# An antibody Fv against a cyanobacterial phosphopantetheine-containing protein

This site on a phosphopantetheine-containing protein from Cyanophyceae poses a mixed chemical problem. Its helices place acidic and basic side chains beside hydrophobic ones, and loops near both ends of the chain add exposed backbone. A binder has to cover the nonpolar patches while leaving the polar groups with partners. All structures and outcomes here are computed predictions, not laboratory measurements.

Target: MMLSLEQIQQKSHDVVLEVLPNVTSEELEYDTDLFSIGLDSITAMSLVLTLQETFEVAFETSEISFDNFRTLGNIVELIEKKYTGLSQDAESLSAVN

Starting Fv: VH: EVKLEESGGGLVQPGGSMKLSCAASGFNFGKYAMDWVRQSPEKGLEWVAEIDRKSFDYAIHYAESVKGRFTVSRDDSKSSVYLQMNSLRAEDTGIYYCSGGLFGYWGQGTLVTVSA VL: QVVLTQSPGIMSASPGEKVTITCSASSSLIGIYWFQQKPGTSPKLWIYSTSKLISGVPARFRGSGSGTSYSLTISRMEAEDAATYYCQQYSKVPPTFGGGTKLEIK

The two are predicted to dock like this:
């Protein structure tokens, strides 16, 4: 299956529900602040690790921040960037010459 | 510097076959899905095919307009992606671009002309 | 599949003029991309995630919108901005492109 943004959103949604089992699908909207529904430092680490496994990406230390994981929208954008290479930017993409 | 270079285009008669190649350098080729996109005056930009990276089992998808006639493949050891085009039609005429990283990188394109 | 309708198809603008190009989607999207293409060259990714400028894109460019309605704005037209602009979506499969807006300098 092609990984469209909607597929990334659906998979991320399922990961959040796995990491926060007391949250219902209806409580979890695209712009919902995940920290307001129970995400904390410990579950955020679980979220990061599970997202890395699910999407087969590696987040840089600078990418691991509350702002990047605050909403489903933030997560979708971050995964999109990892797939396009934009977040691995200048050195790995431009310096090879 | 990311570089994608298509080759293999040319003139072909309807019903004929042609294979396009795209050689990539300057990025970690095996970490990205690769796509073929074509452009014509009549239809503009049209996505043709995608082949995903190894970690997604090289999953393959085609536009309905080419399904059954075109085959996409990749060879990660050569940092290359290919498009085998069979049963070509006049409406397949256009510039064929190789694109990587979900359309973040584009080659210069190769012209395919299908004409009697 | 999602149809993207761009408007206008062709327009001209004088240096310094504000330019707005629109992209309307047949169903709601999470976001869109914009590409710039000059004659004889391939498309170049210009704006991603609706509003984020690719490195090197002049700050006079702005992307905005949500749902089914998106736009690309140039606050002050420059001669080098003359090109064809395409919107593109990959919120839904298959990825689809708008028909393009050819922007000419007066």
């Amino acid at each position: 299956m092609m990984l469209s943004l909607e597929q990334i959103q659906q998979k991320s949604h399922d990961v959040v529900l796995e990491v926060l089992p007391n949250v219902t699908s209806e409580e979890l909207e695209y712009d919902t602040d995940l920290f307001s529904i129970g995400l904390d430092s410990i579950t955020a680490m679980s979220l990061v690790l599970t997202l890395q496994e699910t999407f087969e990406v590696a987040f840089e230390t600078s990418e691991i921040s509350f702002d990047n994981f605050r909403t489903l929208g933030n997560i979708v954008e971050l995964i999109e960037k990892k797939y396009t290479g934009l977040s691995q930017d200048a050195e790995s993409l431009s310096a090879v010459n | 510097e990311v570089k994608l270079e298509e080759s293999g285009g040319g003139l072909v008669q309807p019903g004929g076959s042609m294979k396009l190649s795209c050689a990539a350098s300057g990025f970690n080729f095996g970490k990205y899905a690769m796509d073929w996109v074509r452009q014509s005056p009549e239809k503009g930009l049209e996505w043709v095919a995608e082949i995903d990276r190894k970690s997604f089992d090289y999953a393959i998808h085609y536009a309905e307009s080419v399904k059954g006639r075109f085959t996409v493949s990749r060879d990660d050891s050569k940092s290359s992606v290919y498009l085998q085009m069979n049963s070509l039609r006049a409406e397949d005429t256009g510039i064929y671009y190789c694109s990587g990283g979900l359309f973040g990188y584009w080659g210069q394109g190769t012209l395919v002309t299908v004409s009697a | 599949q999602v149809v993207l309708t761009q408007s206008p198809g062709i327009m001209s603008a004088s240096p310094g003029e504000k330019v707005t190009i629109t992209c309307s989607a047949s169903s709601s999207l999470i976001g869109i991309y914009w590409f710039q293409q000059k004659p004889g060259t391939s498309p170049k990714l210009w704006i991603y995630s609706t509003s984020k400028l690719i490195s090197g894109v002049p700050a006079r460019f702005r992307g905005s919108g949500s749902g089914t309605s998106y736009s690309l704005t140039i606050s002050r037209m420059e001669a080098e901005d003359a090109a064809t602009y395409y919107c593109q979506q990959y919120s839904k499969v298959p990825p689809t492109f708008g028909g393009g807006t050819k922007l000419e300098i007066k």

H: and L: mark the binder's heavy and light chains, each numbered sequentially, and unprefixed residues belong to the target. Each candidate is built on the current lead, and its edits carry forward only if it becomes the new lead.

At the start, CDR-L3 lies along M2 to E6, L:Y33 and L:S49 hydrogen-bond to E80, and the heavy-chain loops gather around Y83.

## Y83, L86 and the N-terminal segment

With H:S55N in CDR-H2 and H:L102T in CDR-H3, the binder is predicted to hold the target less firmly. H:S55 only grazes E56, whereas H:L102 rests against Y83. A smaller, more polar threonine may cover that ring poorly, but the candidate's pose is too uncertain to tell.

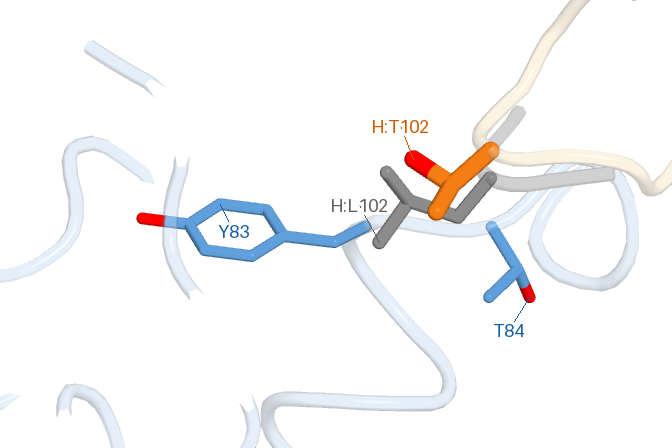
H:L102T beside Y83 and T84, with the old side chain gray, the new one orange and target residues blue. These views use one predicted model apiece and draw its polar contacts as dashes; the discussion ignores those that don't recur across predictions.

As a variant of the current lead, the candidate with H:G26K (CDR-H1), L:Y48K (framework) and L:P95M (CDR-L3) is a far weaker predicted binder. In the lead, H:G26 brushes L93, L:Y48 lies against K81 and L86, and L:P95 meets M2. No reliable pose emerges, though a lysine facing K81 could be repelled, and losing proline could loosen CDR-L3.

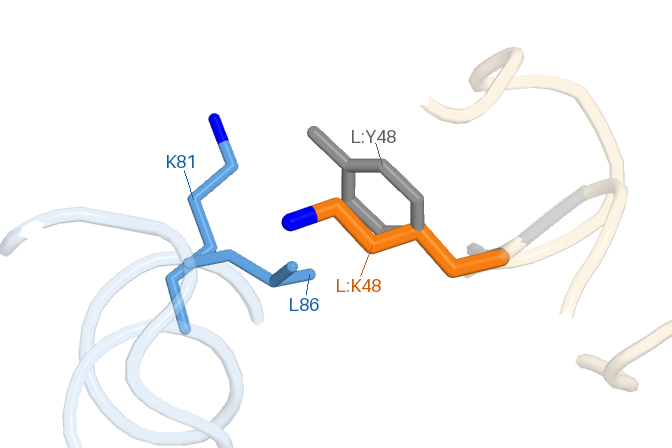
L:Y48K near K81 and L86, with the variant laid onto the earlier pose.

Between L:S28Q (CDR-L1) with L:S91G (CDR-L3) and the current lead, the predicted advantage goes to the lead. L:S28 hardly reaches E6, while the backbone of L:S91 hydrogen-bonds to S4 and E6. Glycine could make the same bonds but may leave the loop too flexible, a guess that the uncertain pose cannot confirm.

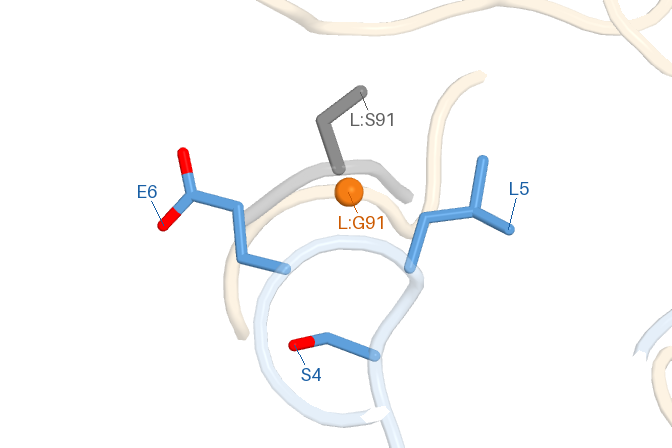
L:S91G alongside S4, L5 and E6.

Versus the current lead, framework edit L:Y48D with L:I54A in CDR-L2 is predicted to bind far worse. Both original side chains cover L86, and the tyrosine also meets K81. The candidate cannot be placed with confidence, but these short replacements probably give up that cover, and aspartate brings negative charge near E80.

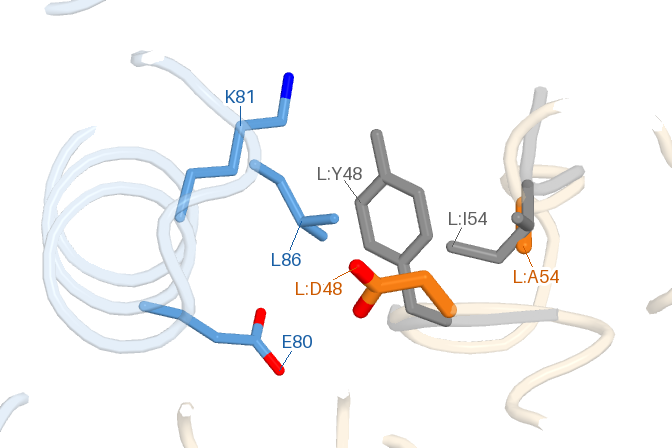
L:Y48D and L:I54A near E80, K81 and L86, with the variant laid onto the earlier pose.

## The CDR3 loops

For H:G104T and H:Y105T in CDR-H3 with L:Y90W in CDR-L3, predicted binding is greatly improved. The tryptophan keeps the tyrosine's backbone hydrogen bond to L5 and its contact with S4, gives up M2, and packs against L5, I8 and E80. Its larger ring seems to suit the space between the helices.

H:T104 hydrogen-bonds to the T84 backbone and touches L86, where glycine had no lasting contact. H:T105 loses the tyrosine's faint touch on T84 and G85, and some heavy-chain contacts with L3, F55 and Y83 also go. The three edits share the credit, and this candidate becomes the current lead.

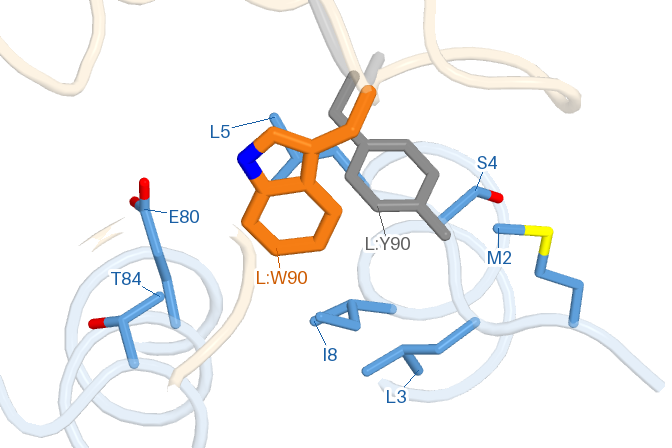
L:Y90W among S4, L5, I8 and E80.

## The heavy-chain face and E56

The change of H:R53Y (CDR-H2) plus L:V93S (CDR-L3) hurts predicted binding. Arginine hydrogen-bonds to the E56 backbone and leans on Y83, whereas tyrosine only skims Y83. Serine keeps just a trace of valine's contact with M2, whose nonpolar side chain plausibly prefers a hydrophobic neighbor. Either loss could matter.

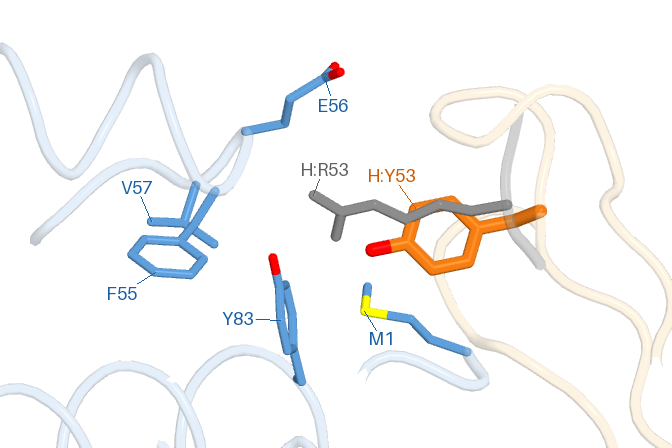
H:R53Y near F55, E56 and Y83.

With H:Y32L (CDR-H1) and H:A59F (CDR-H2), the binder is expected to hold the target much less firmly. H:Y32 spreads over Y83, T84 and G85, while leucine scarcely reaches Y83. The phenylalanine adds only a glancing touch on M1, and contacts with L93 and E56 disappear elsewhere. The broad tyrosine ring may be needed to seat this loop.

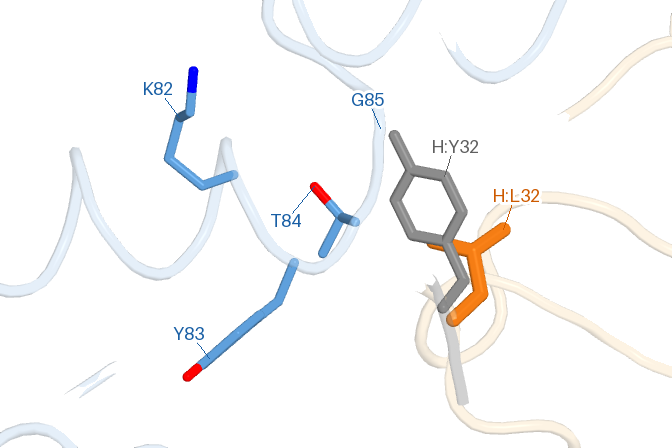
H:Y32L beside Y83, T84 and G85.

As a variant of the current lead, H:D52N with H:R53Y, both in CDR-H2, is a stronger predicted binder. The contacts do not explain why: H:52 has no steady partner before or after, H:Y53 again loses the E56 hydrogen bond, and H:F56 leaves E56. Removing an acid near an acidic target might help. Evidently the arginine is dispensable in this combination, which becomes the current lead.

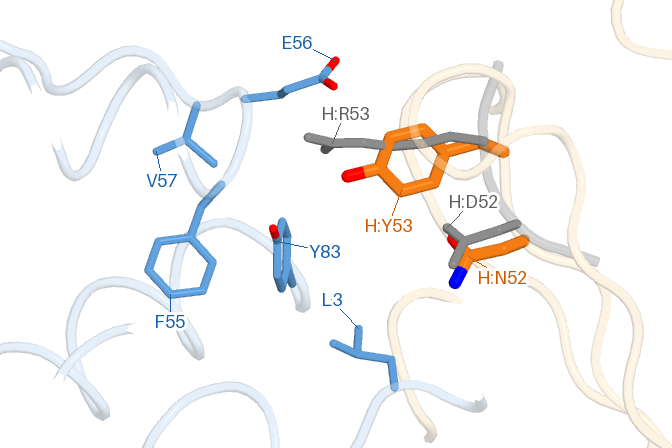
H:D52N and H:R53Y near L3, E56 and Y83.

Setting H:N52I and H:S55R (CDR-H2) with L:S49H (CDR-L2) against the current lead gives the predicted advantage to the lead. Locally, each edit adds something. Isoleucine reaches L3, arginine turns a faint touch on E56 into a salt bridge, and histidine keeps the E80 hydrogen bond while packing against E77 and E80. However, CDR-H3 loses contacts with T84 and S94, and L:Y48 leaves K81, so the bulkier residues may disturb the wider fit.

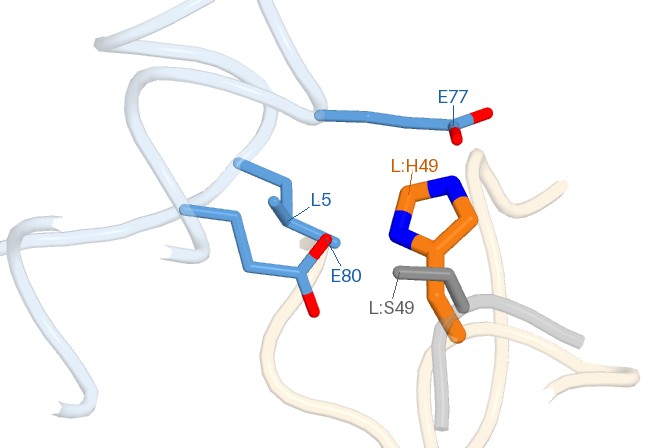
L:S49H next to E77 and E80.

## The helices and their neighboring loops

Versus the current lead, L:Y48R (framework) with L:S91I (CDR-L3) is predicted to bind much worse. Arginine forms a salt bridge with E77, but it sits close to the like-charged K81 and lacks the tyrosine's contact with L86. Isoleucine keeps the backbone bond to E6 and adds contact with L5. The whole pose shifts, with heavy-chain residues moving from L93 and T84 onto L86, which suggests that the new contacts come at the expense of the overall fit.

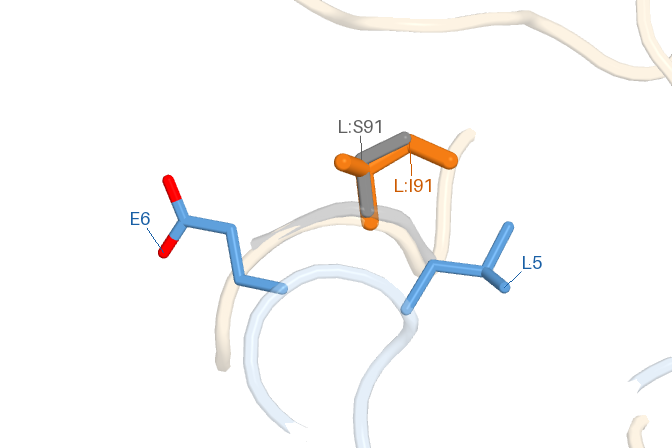
L:S91I beside L5 and E6.

For H:Y32A (CDR-H1) with L:S91E (CDR-L3), predicted binding is severely impaired. No dependable pose results, so the reasons are inferred from the lead. Alanine cannot span Y83, T84, G85 and L93 as the tyrosine does, and glutamate puts an acid at a position whose backbone bonds to the acidic E6.

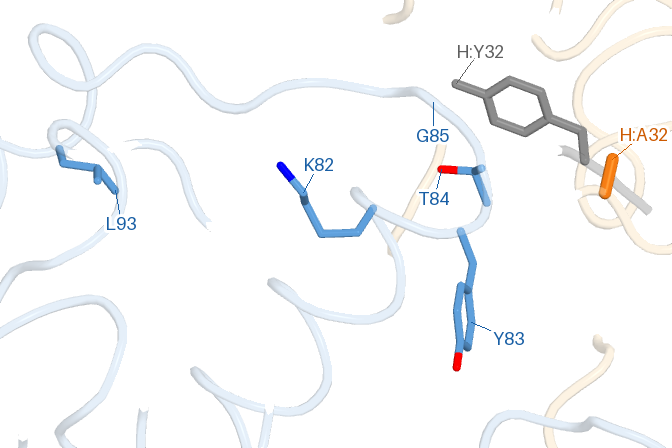
H:Y32A near Y83, T84, G85 and L93.

The CDR-L1 change of L:G31S plus L:Y33R helps predicted binding. Where tyrosine offers E80 a neutral hydrogen bond, arginine forms a salt bridge and also hydrogen-bonds to T84. L:W90 gains its own hydrogen bond to E80, although H:T104 lets go of L93 and S94. Serine, like glycine, only brushes L5, and now grazes E80 too. Better pairing of E80 is the likely benefit, but the edits are not separated. This candidate becomes the current lead.

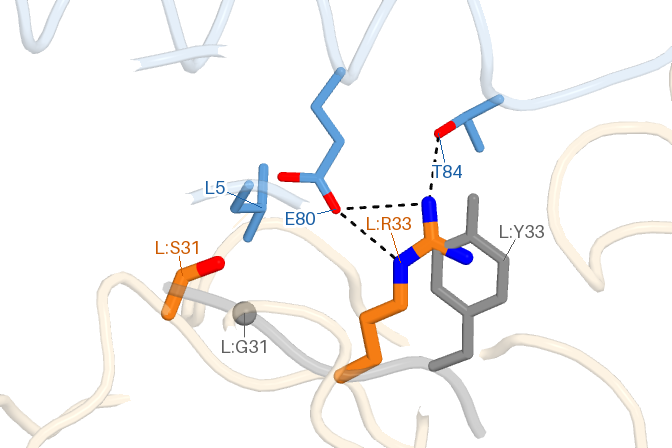
L:Y33R and L:G31S near L5, E80 and T84.

With H:L102R in CDR-H3 and the CDR-L1 reversion L:R33Y, the binder is predicted to hold the target less firmly. The E80 salt bridge returns to a simple hydrogen bond, and L:W90 loses E80. H:R102 lies against T84 instead of Y83. H:T104 gains a bond to the T84 backbone, but L:K52 comes close to the like-charged K81. The result fits a useful role for L:R33, though losing the leucine could also contribute.

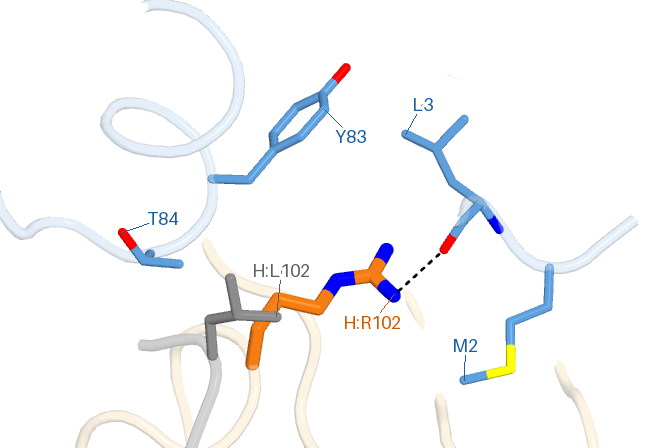
H:L102R near Y83 and T84, with the old binder laid onto the new pose.

As a variant of the current lead, L:I30K (CDR-L1) with L:S49R (CDR-L2) is a much weaker predicted binder. Isoleucine covers L5, E6 and Q9, of which lysine keeps only Q9. Arginine forms salt bridges with E77 and E80, which serine hardly touches, yet the L:W90 hydrogen bond to E80 goes. Extra charge pairing apparently cannot make up for the lost packing, and it may crowd a glutamate that already has partners.

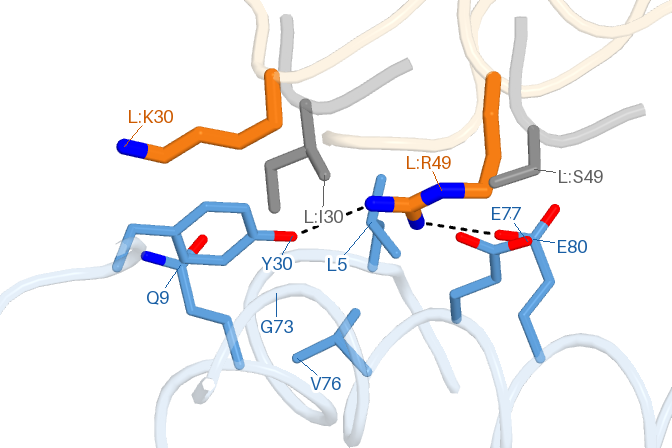
L:I30K and L:S49R near L5, Q9, E77 and E80.

Between H:E50L (CDR-H2), H:L102I (CDR-H3) and L:Y48R (framework) together and the current lead, the predicted advantage goes heavily to the lead. The original residues rest against M2, Y83 and the E80–K81 pair, respectively. The new pose is too doubtful to assign a cause, although a charge at L:48 again accompanies a large loss.

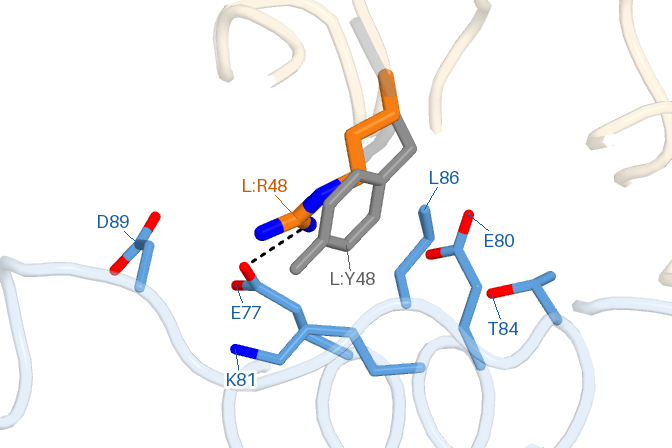
L:Y48R near E77, E80 and K81.

Versus the current lead, H:Y32P (CDR-H1) with L:I54P (CDR-L2) is expected to bind worse. In this lead, H:Y32 packs against L86 and hydrogen-bonds to the S87 backbone, while L:I54 just grazes T84. Neither proline keeps a steady contact. Losing the tyrosine's ring and hydroxyl is a plausible cost, and proline may also distort either loop.

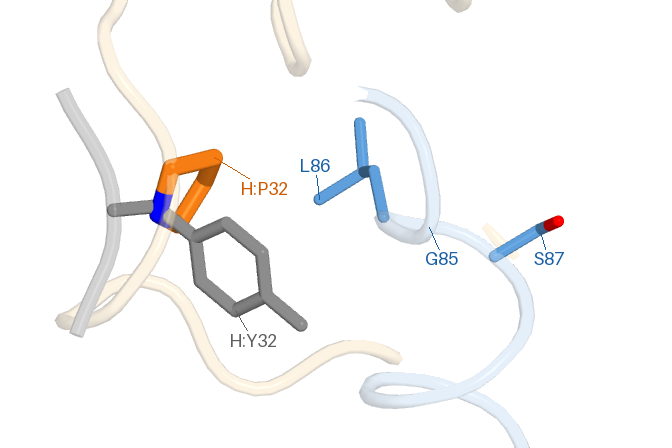
H:Y32P beside G85, L86 and S87.

For L:I30T (CDR-L1) with L:S49A (CDR-L2), predicted binding is impaired. Threonine keeps L5, reaches Y30 and hydrogen-bonds to Q9, but gives up isoleucine's packing on E6 and Q9. Alanine settles against E77, which serine only brushes along with E80. The contacts offer no clear explanation, though a polar residue at L:30 may cover this helix less well.

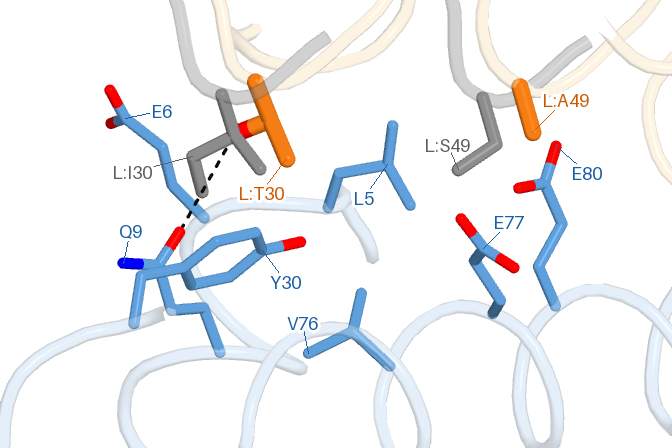
L:I30T and L:S49A near L5, Q9, Y30 and E77.

## The whole interface

The best design overall is the lead that emerged with L:G31S and L:Y33R, and it also carries H:D52N, H:R53Y, H:G104T, H:Y105T and L:Y90W. It is predicted to bind far better than the starting Fv, with a confidently modelled interface.

Final Fv: VH: EVKLEESGGGLVQPGGSMKLSCAASGFNFGKYAMDWVRQSPEKGLEWVAEINYKSFDYAIHYAESVKGRFTVSRDDSKSSVYLQMNSLRAEDTGIYYCSGGLFTTWGQGTLVTVSA VL: QVVLTQSPGIMSASPGEKVTITCSASSSLISIRWFQQKPGTSPKLWIYSTSKLISGVPARFRGSGSGTSYSLTISRMEAEDAATYYCQQWSKVPPTFGGGTKLEIK

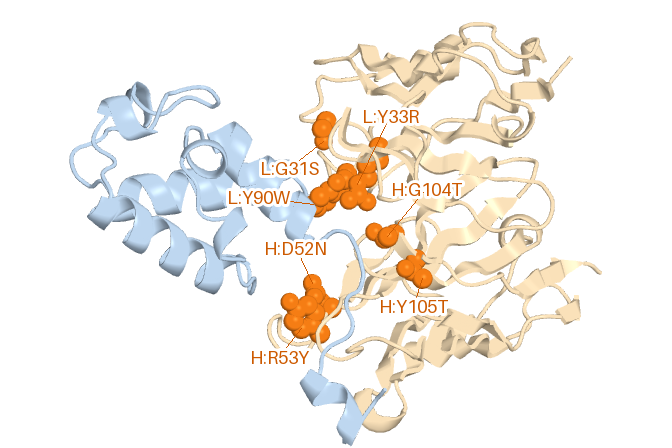
The final complex, with the target pale blue, the binder pale orange and side chains that differ from the start as orange spheres.

## What this target wants

Every candidate combines edits, so these preferences are inferred. At the helices, the predictions favor a large aromatic at L:90 against L5 and I8, and a hydrophobic L:I30 over L5, E6 and Q9. They favor pairing E80 with L:R33 and the L:W90 hydrogen bond. L:S91 holds E6 through its backbone, and L:K92 adds a salt bridge.

At the loops, the predictions favor keeping M2 enclosed by H:W47, H:E50, H:H61, L:V93 and L:P95, with leucine at H:102 against Y83. The stretch from G85 to S87 shifts between models but appears to suit tyrosine at H:32 and threonines at H:104 and H:105, which supply packing and hydrogen bonds to its backbone. Neutral H:N52 and H:Y53 are favored as a pair, for unclear reasons.

The predictions favor keeping tyrosine at L:48, beside E80 and K81, and avoiding either charge there. They also argue against shrinking H:Y32, making L:I30 polar, or replacing the serines at L:49 and L:91. Candidates that add a salt bridge while giving up established packing consistently fare worse.